# Shaping a minibinder against PhnH

A phenylalanine sits among leucines on a helix of PhnH, a protein of the phosphonate C-P lyase system in Pseudomonadota. Loops bearing aspartates and prolines complete the site, which a 77-residue minibinder approaches mainly through its first helix.

Target sequence: MPMRSLAQQFEDPIHDAQLAFRELLTALSRPGTVVKLRQPLGSPHPLNGTMAAIALTLVDGDCPTWLSRSIAMKEVRDYLHLHTNALLTAAPETASLAFVGDAADLPSLSCFHPGEAACPDKATTVVIRLPSLSGGRTITLSGPGIEATAAIDPAGLPDWFWPEWKKNAATYPLGVDVFLIDDAQVIGLPRSTKADW

Starting binder: MSEENYRIAVGLLIKYLRRYAKKFPKEFQEVVKRLRESGDLEEARKLADKLGISYDAVKEAVLRNVEEMEEMRRRSR

A model of the two together, with the target as the first chain:
């Protein structure tokens, strides 16, 4: 009997992934803009539907994916193997994609791959699940894709995150790109975005 | 679109296209062939419209995926 009883993926995998990509692109092109992704039909705990949607859109077997400890359960690994043929890595510095299930699991951003100037896809895309995208410290964003400034107030990031983000942005064109998520919403922080607090 | 935004968009698109190529391997290879040999942009424009991105970004991302696959083939052998 095949092991297909895990949570199902997108209802229409091609079309739903195209819609999800369009929203993720919007989030990176207009940093601070809140987007929502179409949810897959299910996802295994502790992977929420938003994180699953990003994985089903971007993860493949040719580029390594790193999972933080809080979501590296067998059920999540099996889900990703089944639906994306994921190549999972224990080494965050090799990752094309990194999924952080809890902000407490977030390593230093310098642990990931900062990319190469000519190859924008080599930098790690880091997806960080927060308890909420609102109600935390107010952060003022500026840079490409932002008219003057934008404000975000994500809750649950460690105090060291924003100083590390400043260092990441200072290495442009190198650096990681970040998606901050909660249960339904996504905000993008591309490596070109400056943050003030 | 700023140059910074274009580069970041291309990077995200390259990651997305790895999955697209696996779902439609024949269609993907035909797009690659048309882009490399004749510059036929019809399929690339359709995809660009659906994704909300320029066809230049699609062309660049497709060609970079081909280069990456060729590099991986050389290393695997």
């Amino acid at each position: 009997m095949p092991m297909r009883s895990l949570a199902q993926q997108f209802e229409d995998p091609i079309h739903d992934a195209q819609l999800a990509f369009r929203e993720l692109l919007t989030a990176l092109s207009r940093p601070g803009t809140v987007v929502k992704l179409r949810q897959p039909l299910g996802s295994p705990h502790p992977l929420n539907g938003t994180m699953a949607a990003i994985a089903l859109t971007l993860v493949d077997g040719d580029c390594p994916t790193w999972l933080s400890r809080s979501i590296a359960m067998k059920e999540v690994r099996d889900y990703l193997h089944l639906h994306t043929n994921a190549l999972l890595t224990a080494a965050p510095e090799t990752a094309s994609l990194a999924f952080v299930g809890d902000a407490a699991d977030l390593p230093s951003l310098s642990c990931f791959h900062p990319g190469e100037a000519a190859c924008p896809d080599k930098a790690t895309t880091v997806v960080i699940r927060l308890p909420s995208l609102s109600g935390g410290r107010t952060i003022t964003l500026s840079g490409p894709g932002i008219e003057a400034t934008a404000a975000i107030d994500p809750a649950g990031l460690p105090d060291w995150f924003w100083p590390e983000w400043k260092k990441n942005a200072a290495t442009y064109p190198l650096g990681v790109d970040v998606f901050l998520i909660d249960d339904a919403q996504v905000i993008g922080l591309p490596r070109s975005t400056k943050a003030d607090w | 679109m700023s140059e910074e935004n274009y580069r970041i968009a291309v990077g995200l698109l390259i990651k997305y296209l790895r999955r697209y190529a696996k779902k439609f391997p024949k269609e993907f290879q035909e797009v690659v062939k048309r882009l490399r040999e004749s510059g036929d942009l019809e399929e690339a424009r359709k995809l660009a419209d659906k994704l909300g991105i320029s066809y230049d970004a699609v062309k660049e991302a497709v060609l970079r995926n081909v280069e990456e696959m060729e590099e991986m083939r050389r290393r695997s052998r």

All structures and binding effects here come from computation, not measurement.

At the start, binder I8, L12, L13 and Y16 cover the nonpolar patch that includes target F21, while binder K15, R18 and R19 reach more polar surroundings. Each mutant alters the incumbent, the best binder so far, and changed positions always belong to the binder.

## Helix 4 and the target helix

Problem. Change N to S at position 65 and E to N at position 68. Neither original residue has a lasting target contact. Does this pair leave binding unchanged?

Solution. No, predicted binding goes up, and both changes are kept. S65 grazes target S29, and N68 grazes target R30. Binder A57 and A61 now rest against target Q18 and L25, respectively, so the smaller side chains may let helix 4 settle closer.

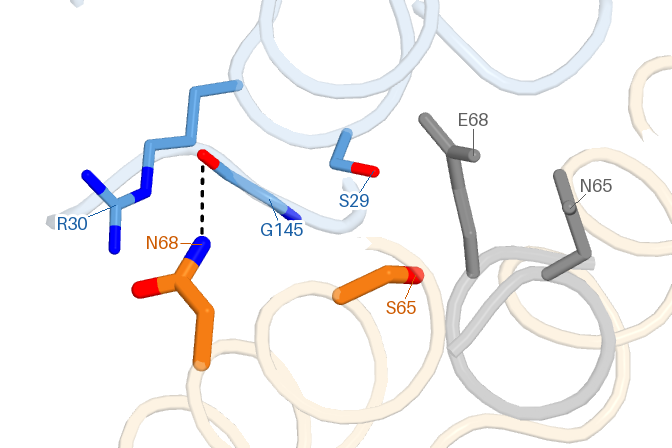
N to S at position 65 and E to N at position 68, with the old binder overlaid on the new pose, old side chains gray, new ones orange, and target S29, R30 and G145 blue. In every panel, a dashed line is a polar contact in that particular model; the text counts only contacts that most of the models share.

Problem. Change V to A at position 62 and M to L at positions 69 and 72. V62 brushes target L25, M69 has no regular partner, and M72 lies against target E147. Should these go into the affinity-maturation round?

Solution. No; they seem to undermine predicted binding severely. None of the replacements holds a target contact, and binder R7 loses its hydrogen bond to the backbone of target A118. The shorter side chains may lack the necessary reach.

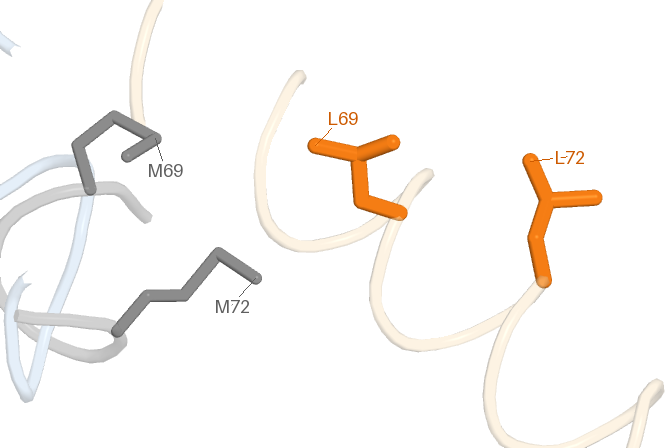
M to L at positions 69 and 72, with no target residue near enough to draw.

Problem. Change Y to R at position 16, Y to P at position 20 and N to K at position 68. Y16 meets target Q18, F21 and T57; Y20 skims target I14 and A17; N68 grazes target R30. What happens to binding?

Solution. It likely falls steeply, and no reliable bound arrangement is predicted. Placing a charge beside target F21 could be costly, as could putting proline, which lacks a backbone NH, into helix 1.

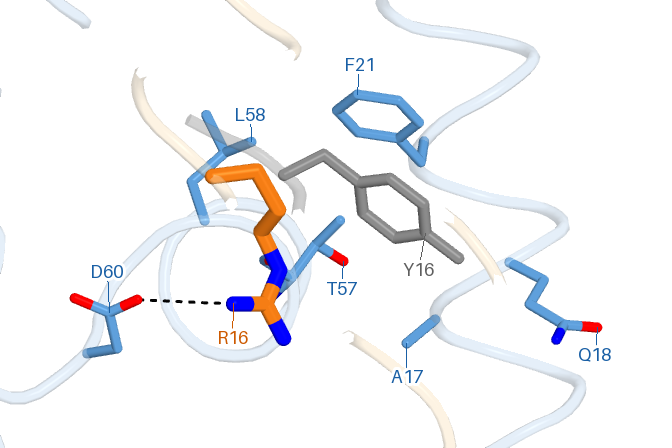
Y to R at position 16, with target A17, Q18, F21 and T57.

## Helix 1 and the target loops

Problem. Change E to M at position 4, A to V at position 44 and V to I at position 58. E4 lies against target Y172; the other two have no persistent contact. Does this combination weaken binding?

Solution. No, it is predicted to strengthen it, and this mutant becomes the incumbent. M4 meets target Y172 and P173, I58 reaches target Q18, and V44 stays out of contact. The added packing may help, though no single change can take the credit.

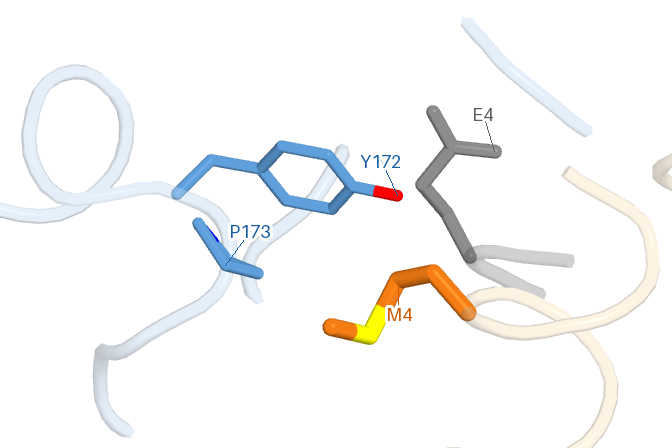
E to M at position 4, with target Y172 and P173.

Problem. Change K to R at position 15, R to Y at position 19 and R to L at position 36. K15 hydrogen-bonds to target T125 and the backbone of S96 and A123. R19 bonds to the target backbone at L56, V59 and H83, and R36 forms a salt bridge with target D121. How would these changes affect engagement with the target?

Solution. They greatly weaken modelled engagement, leaving no dependable pose. Removing two positive charges near an acidic surface is a plausible cause, and tyrosine cannot reproduce arginine's spread of hydrogen-bond donors.

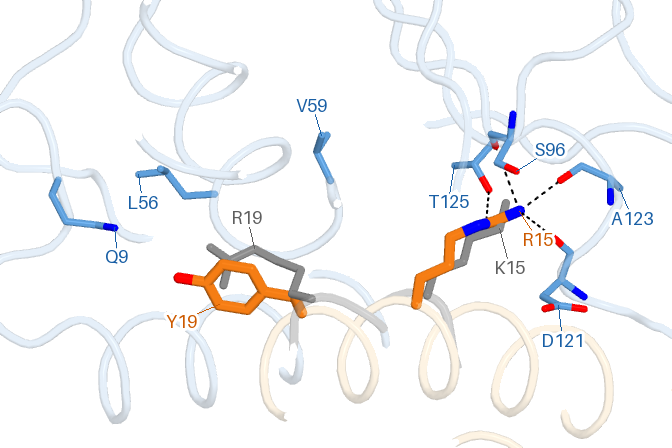
R to Y at position 19 and K to R at position 15, with target L56, V59, S96, D121 and T125.

Problem. Change R to H at position 18, R to W at position 36 and M to Y at position 69. Both arginines form salt bridges with target D121; R18 also meets target D60 and C63, and R36 target C119. M69 touches target S29 and P144. Does this set leave binding unchanged?

Solution. No, predicted binding drops sharply, and the binder's placement becomes uncertain. Histidine is mostly neutral and tryptophan uncharged, so lost pairing with target D121 may contribute, as may the bulk of the new rings.

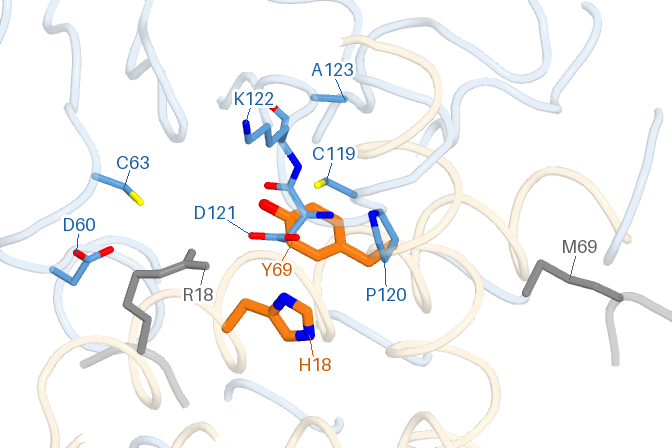
R to H at position 18 and M to Y at position 69, overlaid on the earlier pose, with target D60, C63, C119 and D121.

Problem. Change I to L at position 14 and R to I at position 18. I14 rests against target D121, and R18 pairs with its charge. Should these go into the affinity-maturation round?

Solution. No; they are expected to undermine binding badly, and no trustworthy pose emerges. Isoleucine at position 18 probably suits the neighboring aspartates poorly, although the leucine may share the blame.

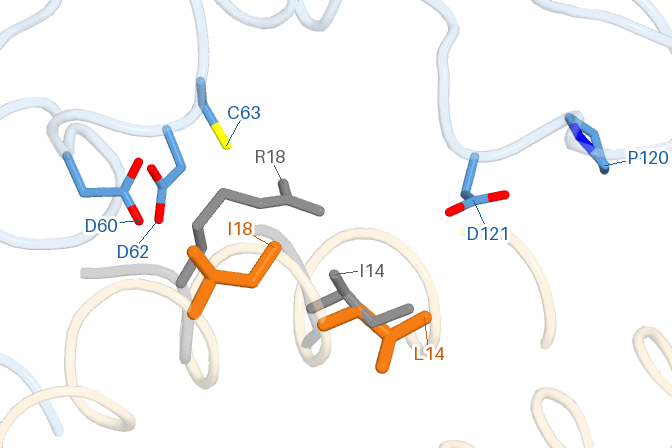
R to I at position 18 and I to L at position 14, with target D60, D62, C63 and D121.

Problem. Change R to F at position 7 and R to Y at position 19. R7 bonds to the backbone of target A117 and touches P120, while R19 lies along target L56 through V59. What happens to binding?

Solution. It likely goes far down, and the modelled binder shifts. F7 finds broad contact, including target P120, Y172 and P173, but Y19 touches only target A17, and binder R18 loses its salt bridge. Aromatic packing apparently fails to repay the lost polar bonds.

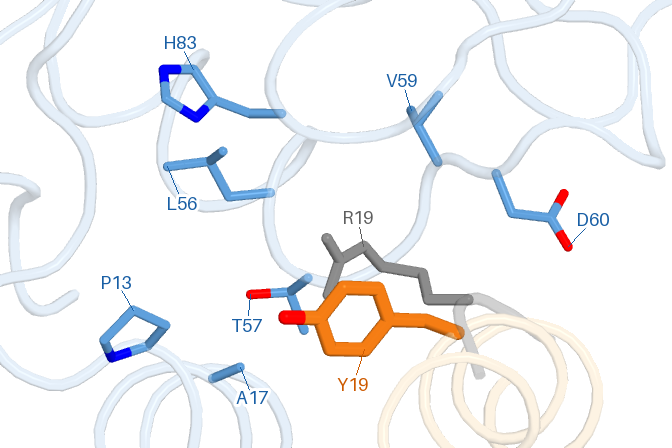
R to Y at position 19, with target A17, L56, V59 and H83.

## The nonpolar patch and its borders

Problem. Change I to M at position 8 and A to V at position 61. I8 sits against target L28 and P190, and A61 lightly touches target R22 and L25. Does this pair weaken binding?

Solution. Yes, by a large predicted margin. The binder moves, M8 leaves target L28 to lie against Y172, P190 and R191, and V61 holds no contact. Flexible methionine may fit less snugly than branched isoleucine, or valine may displace helix 4.

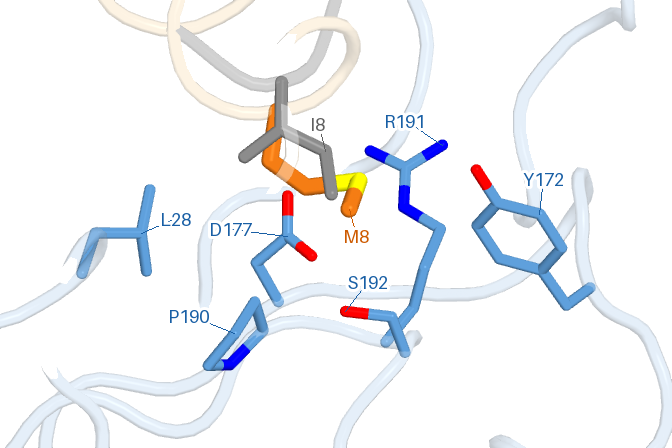
I to M at position 8, with target L28, Y172, P190 and R191.

Problem. Change K to I at position 15 and A to E at position 61. K15 bonds to target S96, A123 and T125 and touches D121; A61 brushes target R22 and L25. How would this alter engagement?

Solution. It weakens computed engagement greatly. I15 meets target L58, L97 and D121, while E61 gains a salt bridge to target R22 and a hydrogen bond to T26. Binder R19, however, loses packing against target L56, L58 and V59. That loosening may outweigh the gains, but neither change is isolated.

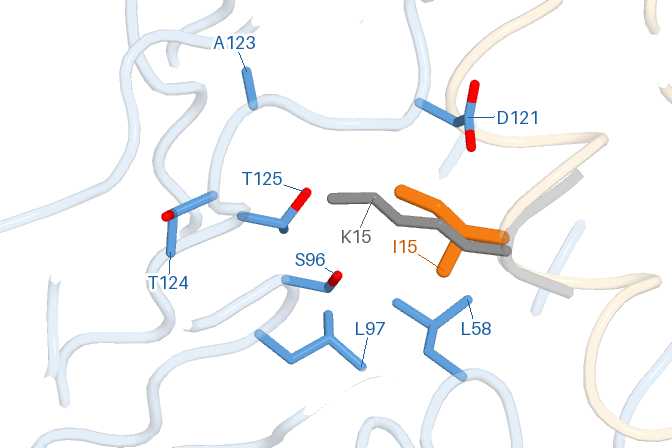
K to I at position 15, with target L58, S96, L97 and D121.

Problem. Change L to A at position 13, S to L at position 54 and I to L at position 58. L13 lies against target F21; I58 and, faintly, S54 touch target Q18. Does this set leave binding unchanged?

Solution. No, predicted binding falls a long way. A13 still reaches target F21, but neither new leucine keeps a contact. Alanine probably covers the ring less fully, and losing touch with target Q18 may add to the cost.

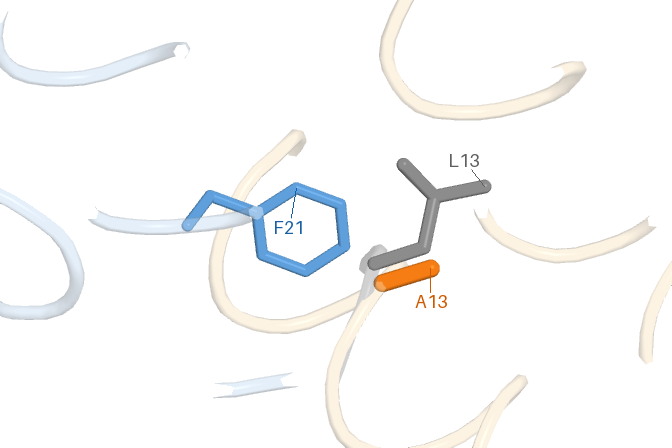
L to A at position 13, with target F21.

## The outer contacts and the middle of helix 1

Problem. Change M to E at position 4 and Y to N at position 55. M4 touches target Y172 and P173, while Y55, in a loop, has no stable partner. Should these go into the affinity-maturation round?

Solution. Yes; they seem to boost predicted binding, and both enter the incumbent. In a shifted pose, E4 meets target P144 and Y172, N55 grazes target I14, and binder N5 gains hydrogen bonds to the target backbone at L28 and P144. This reseating may explain the gain. Position 4 has now changed in both directions within improved mutants, so its own preference is unresolved.

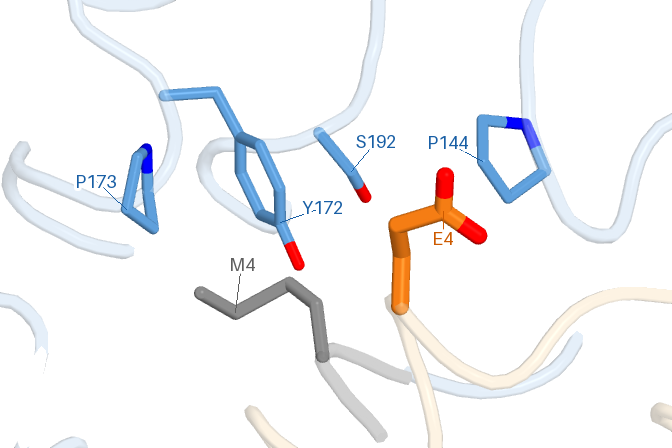
M to E at position 4, with target P144, Y172, P173 and S192.

Problem. Change I to L at position 14, N to S at position 55 and M to Y at position 69. These residues touch target D121, I14 (lightly) and L25, respectively. What happens to binding?

Solution. It likely drops steeply as the modelled pose moves. L14 keeps target D121, but S55 and Y69 lose their partners. Binder N5 lets go of target L28, and binder R7 of target A118 and P120, suggesting that the front of helix 1 is unseated.

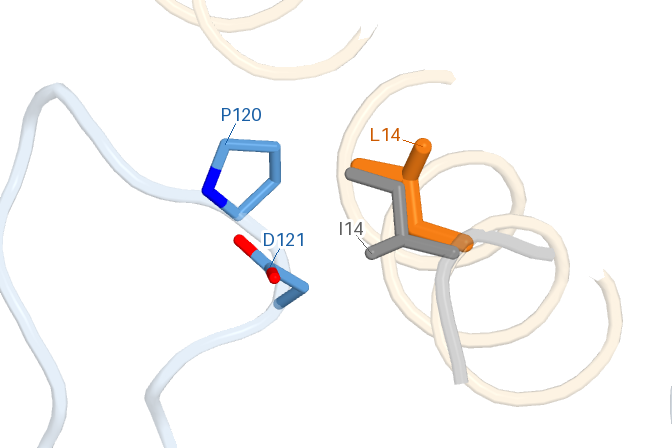
I to L at position 14, with target P120 and D121.

Problem. Change Y to F at position 16, N to F at position 55 and M to W at position 69. Y16 meets target Q18, F21 and T57, N55 brushes target I14, and M69 rests on target L25. Do these changes weaken binding?

Solution. Yes, the predicted loss is large. F16 trades target T57 for A17, F55 finds no partner, and W69 moves to target P144. Binder N5 loses its bonds to the target backbone. Either the missing hydroxyl or the added bulk could be responsible.

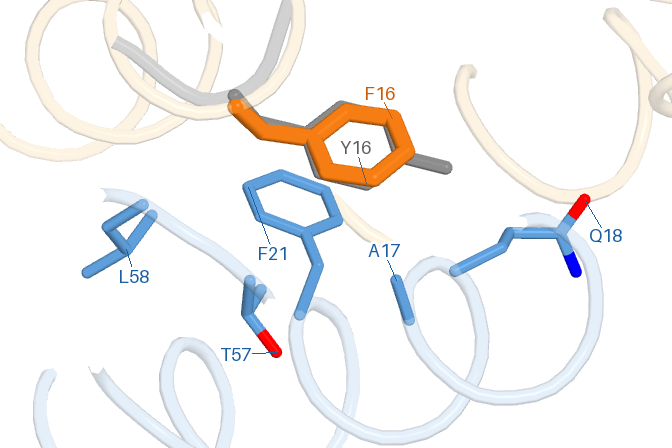
Y to F at position 16, with target A17, Q18, F21 and T57.

Problem. Change K to N at position 15 and R to Y at position 75. K15 bonds to target S96, A123 and T125, while R75 sits near the like charge of target R30. How would this alter engagement?

Solution. It leaves predicted engagement about the same, and the incumbent stays. N15 touches only target L58, and Y75 has no lasting contact. Binder R18 gains a salt bridge to target D60, and binder L12 regains target L25. Either lysine's hydrogen bonds are dispensable, or these gains and the relief of repulsion offset their loss.

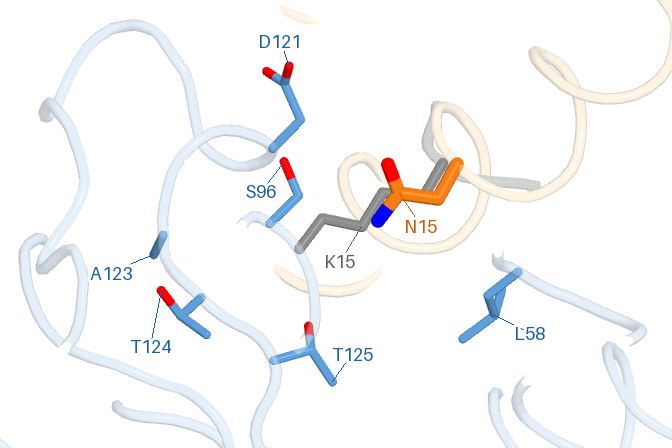
K to N at position 15, with target L58, S96, D121 and T125.

## The whole interface

The best design is the mutant that introduces N55, and its predicted binding is far better than the starting binder's. It carries V44, N55, I58, S65 and N68, with position 4 back at E.

Final binder: MSEENYRIAVGLLIKYLRRYAKKFPKEFQEVVKRLRESGDLEEVRKLADKLGISNDAIKEAVLRSVENMEEMRRRSR

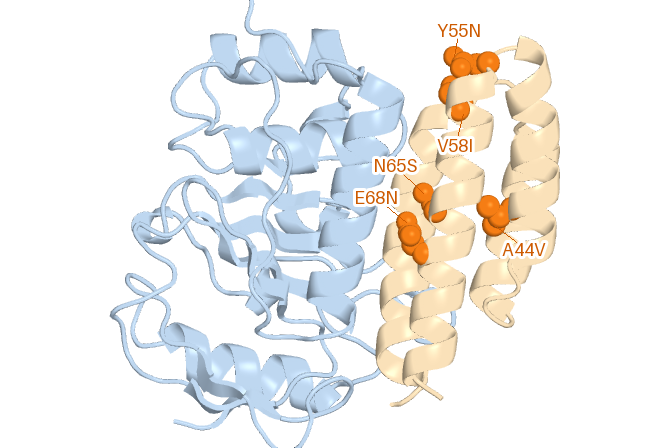
The final complex, with the target pale blue, the binder pale orange, and side chains that differ from the start as orange spheres.

Because every mutant combines changes, preferences at single positions remain inferences. The predictions favor keeping the original face of helix 1. Aliphatic I8, L12 and L13 and aromatic Y16 cover the patch formed by target F21, its neighboring leucines and P190, with binder I14 beside target D121. Around this core, they favor hydrogen-bond donors at binder N5, R7 and R19 for the target backbone, and arginines at positions 18 and 36 for the acidic loops. Position 15 accepts lysine or, alongside Y75, asparagine.

On the supporting side, the predictions favor compact polar residues at positions 55, 65 and 68, isoleucine at 58, alanine at 61, and flexible methionines at 69 and 72. They disfavor mutants that trade the loop-facing arginines for aromatic or aliphatic residues, shrink or charge the nonpolar core, put proline in helix 1, or place a large ring at position 69.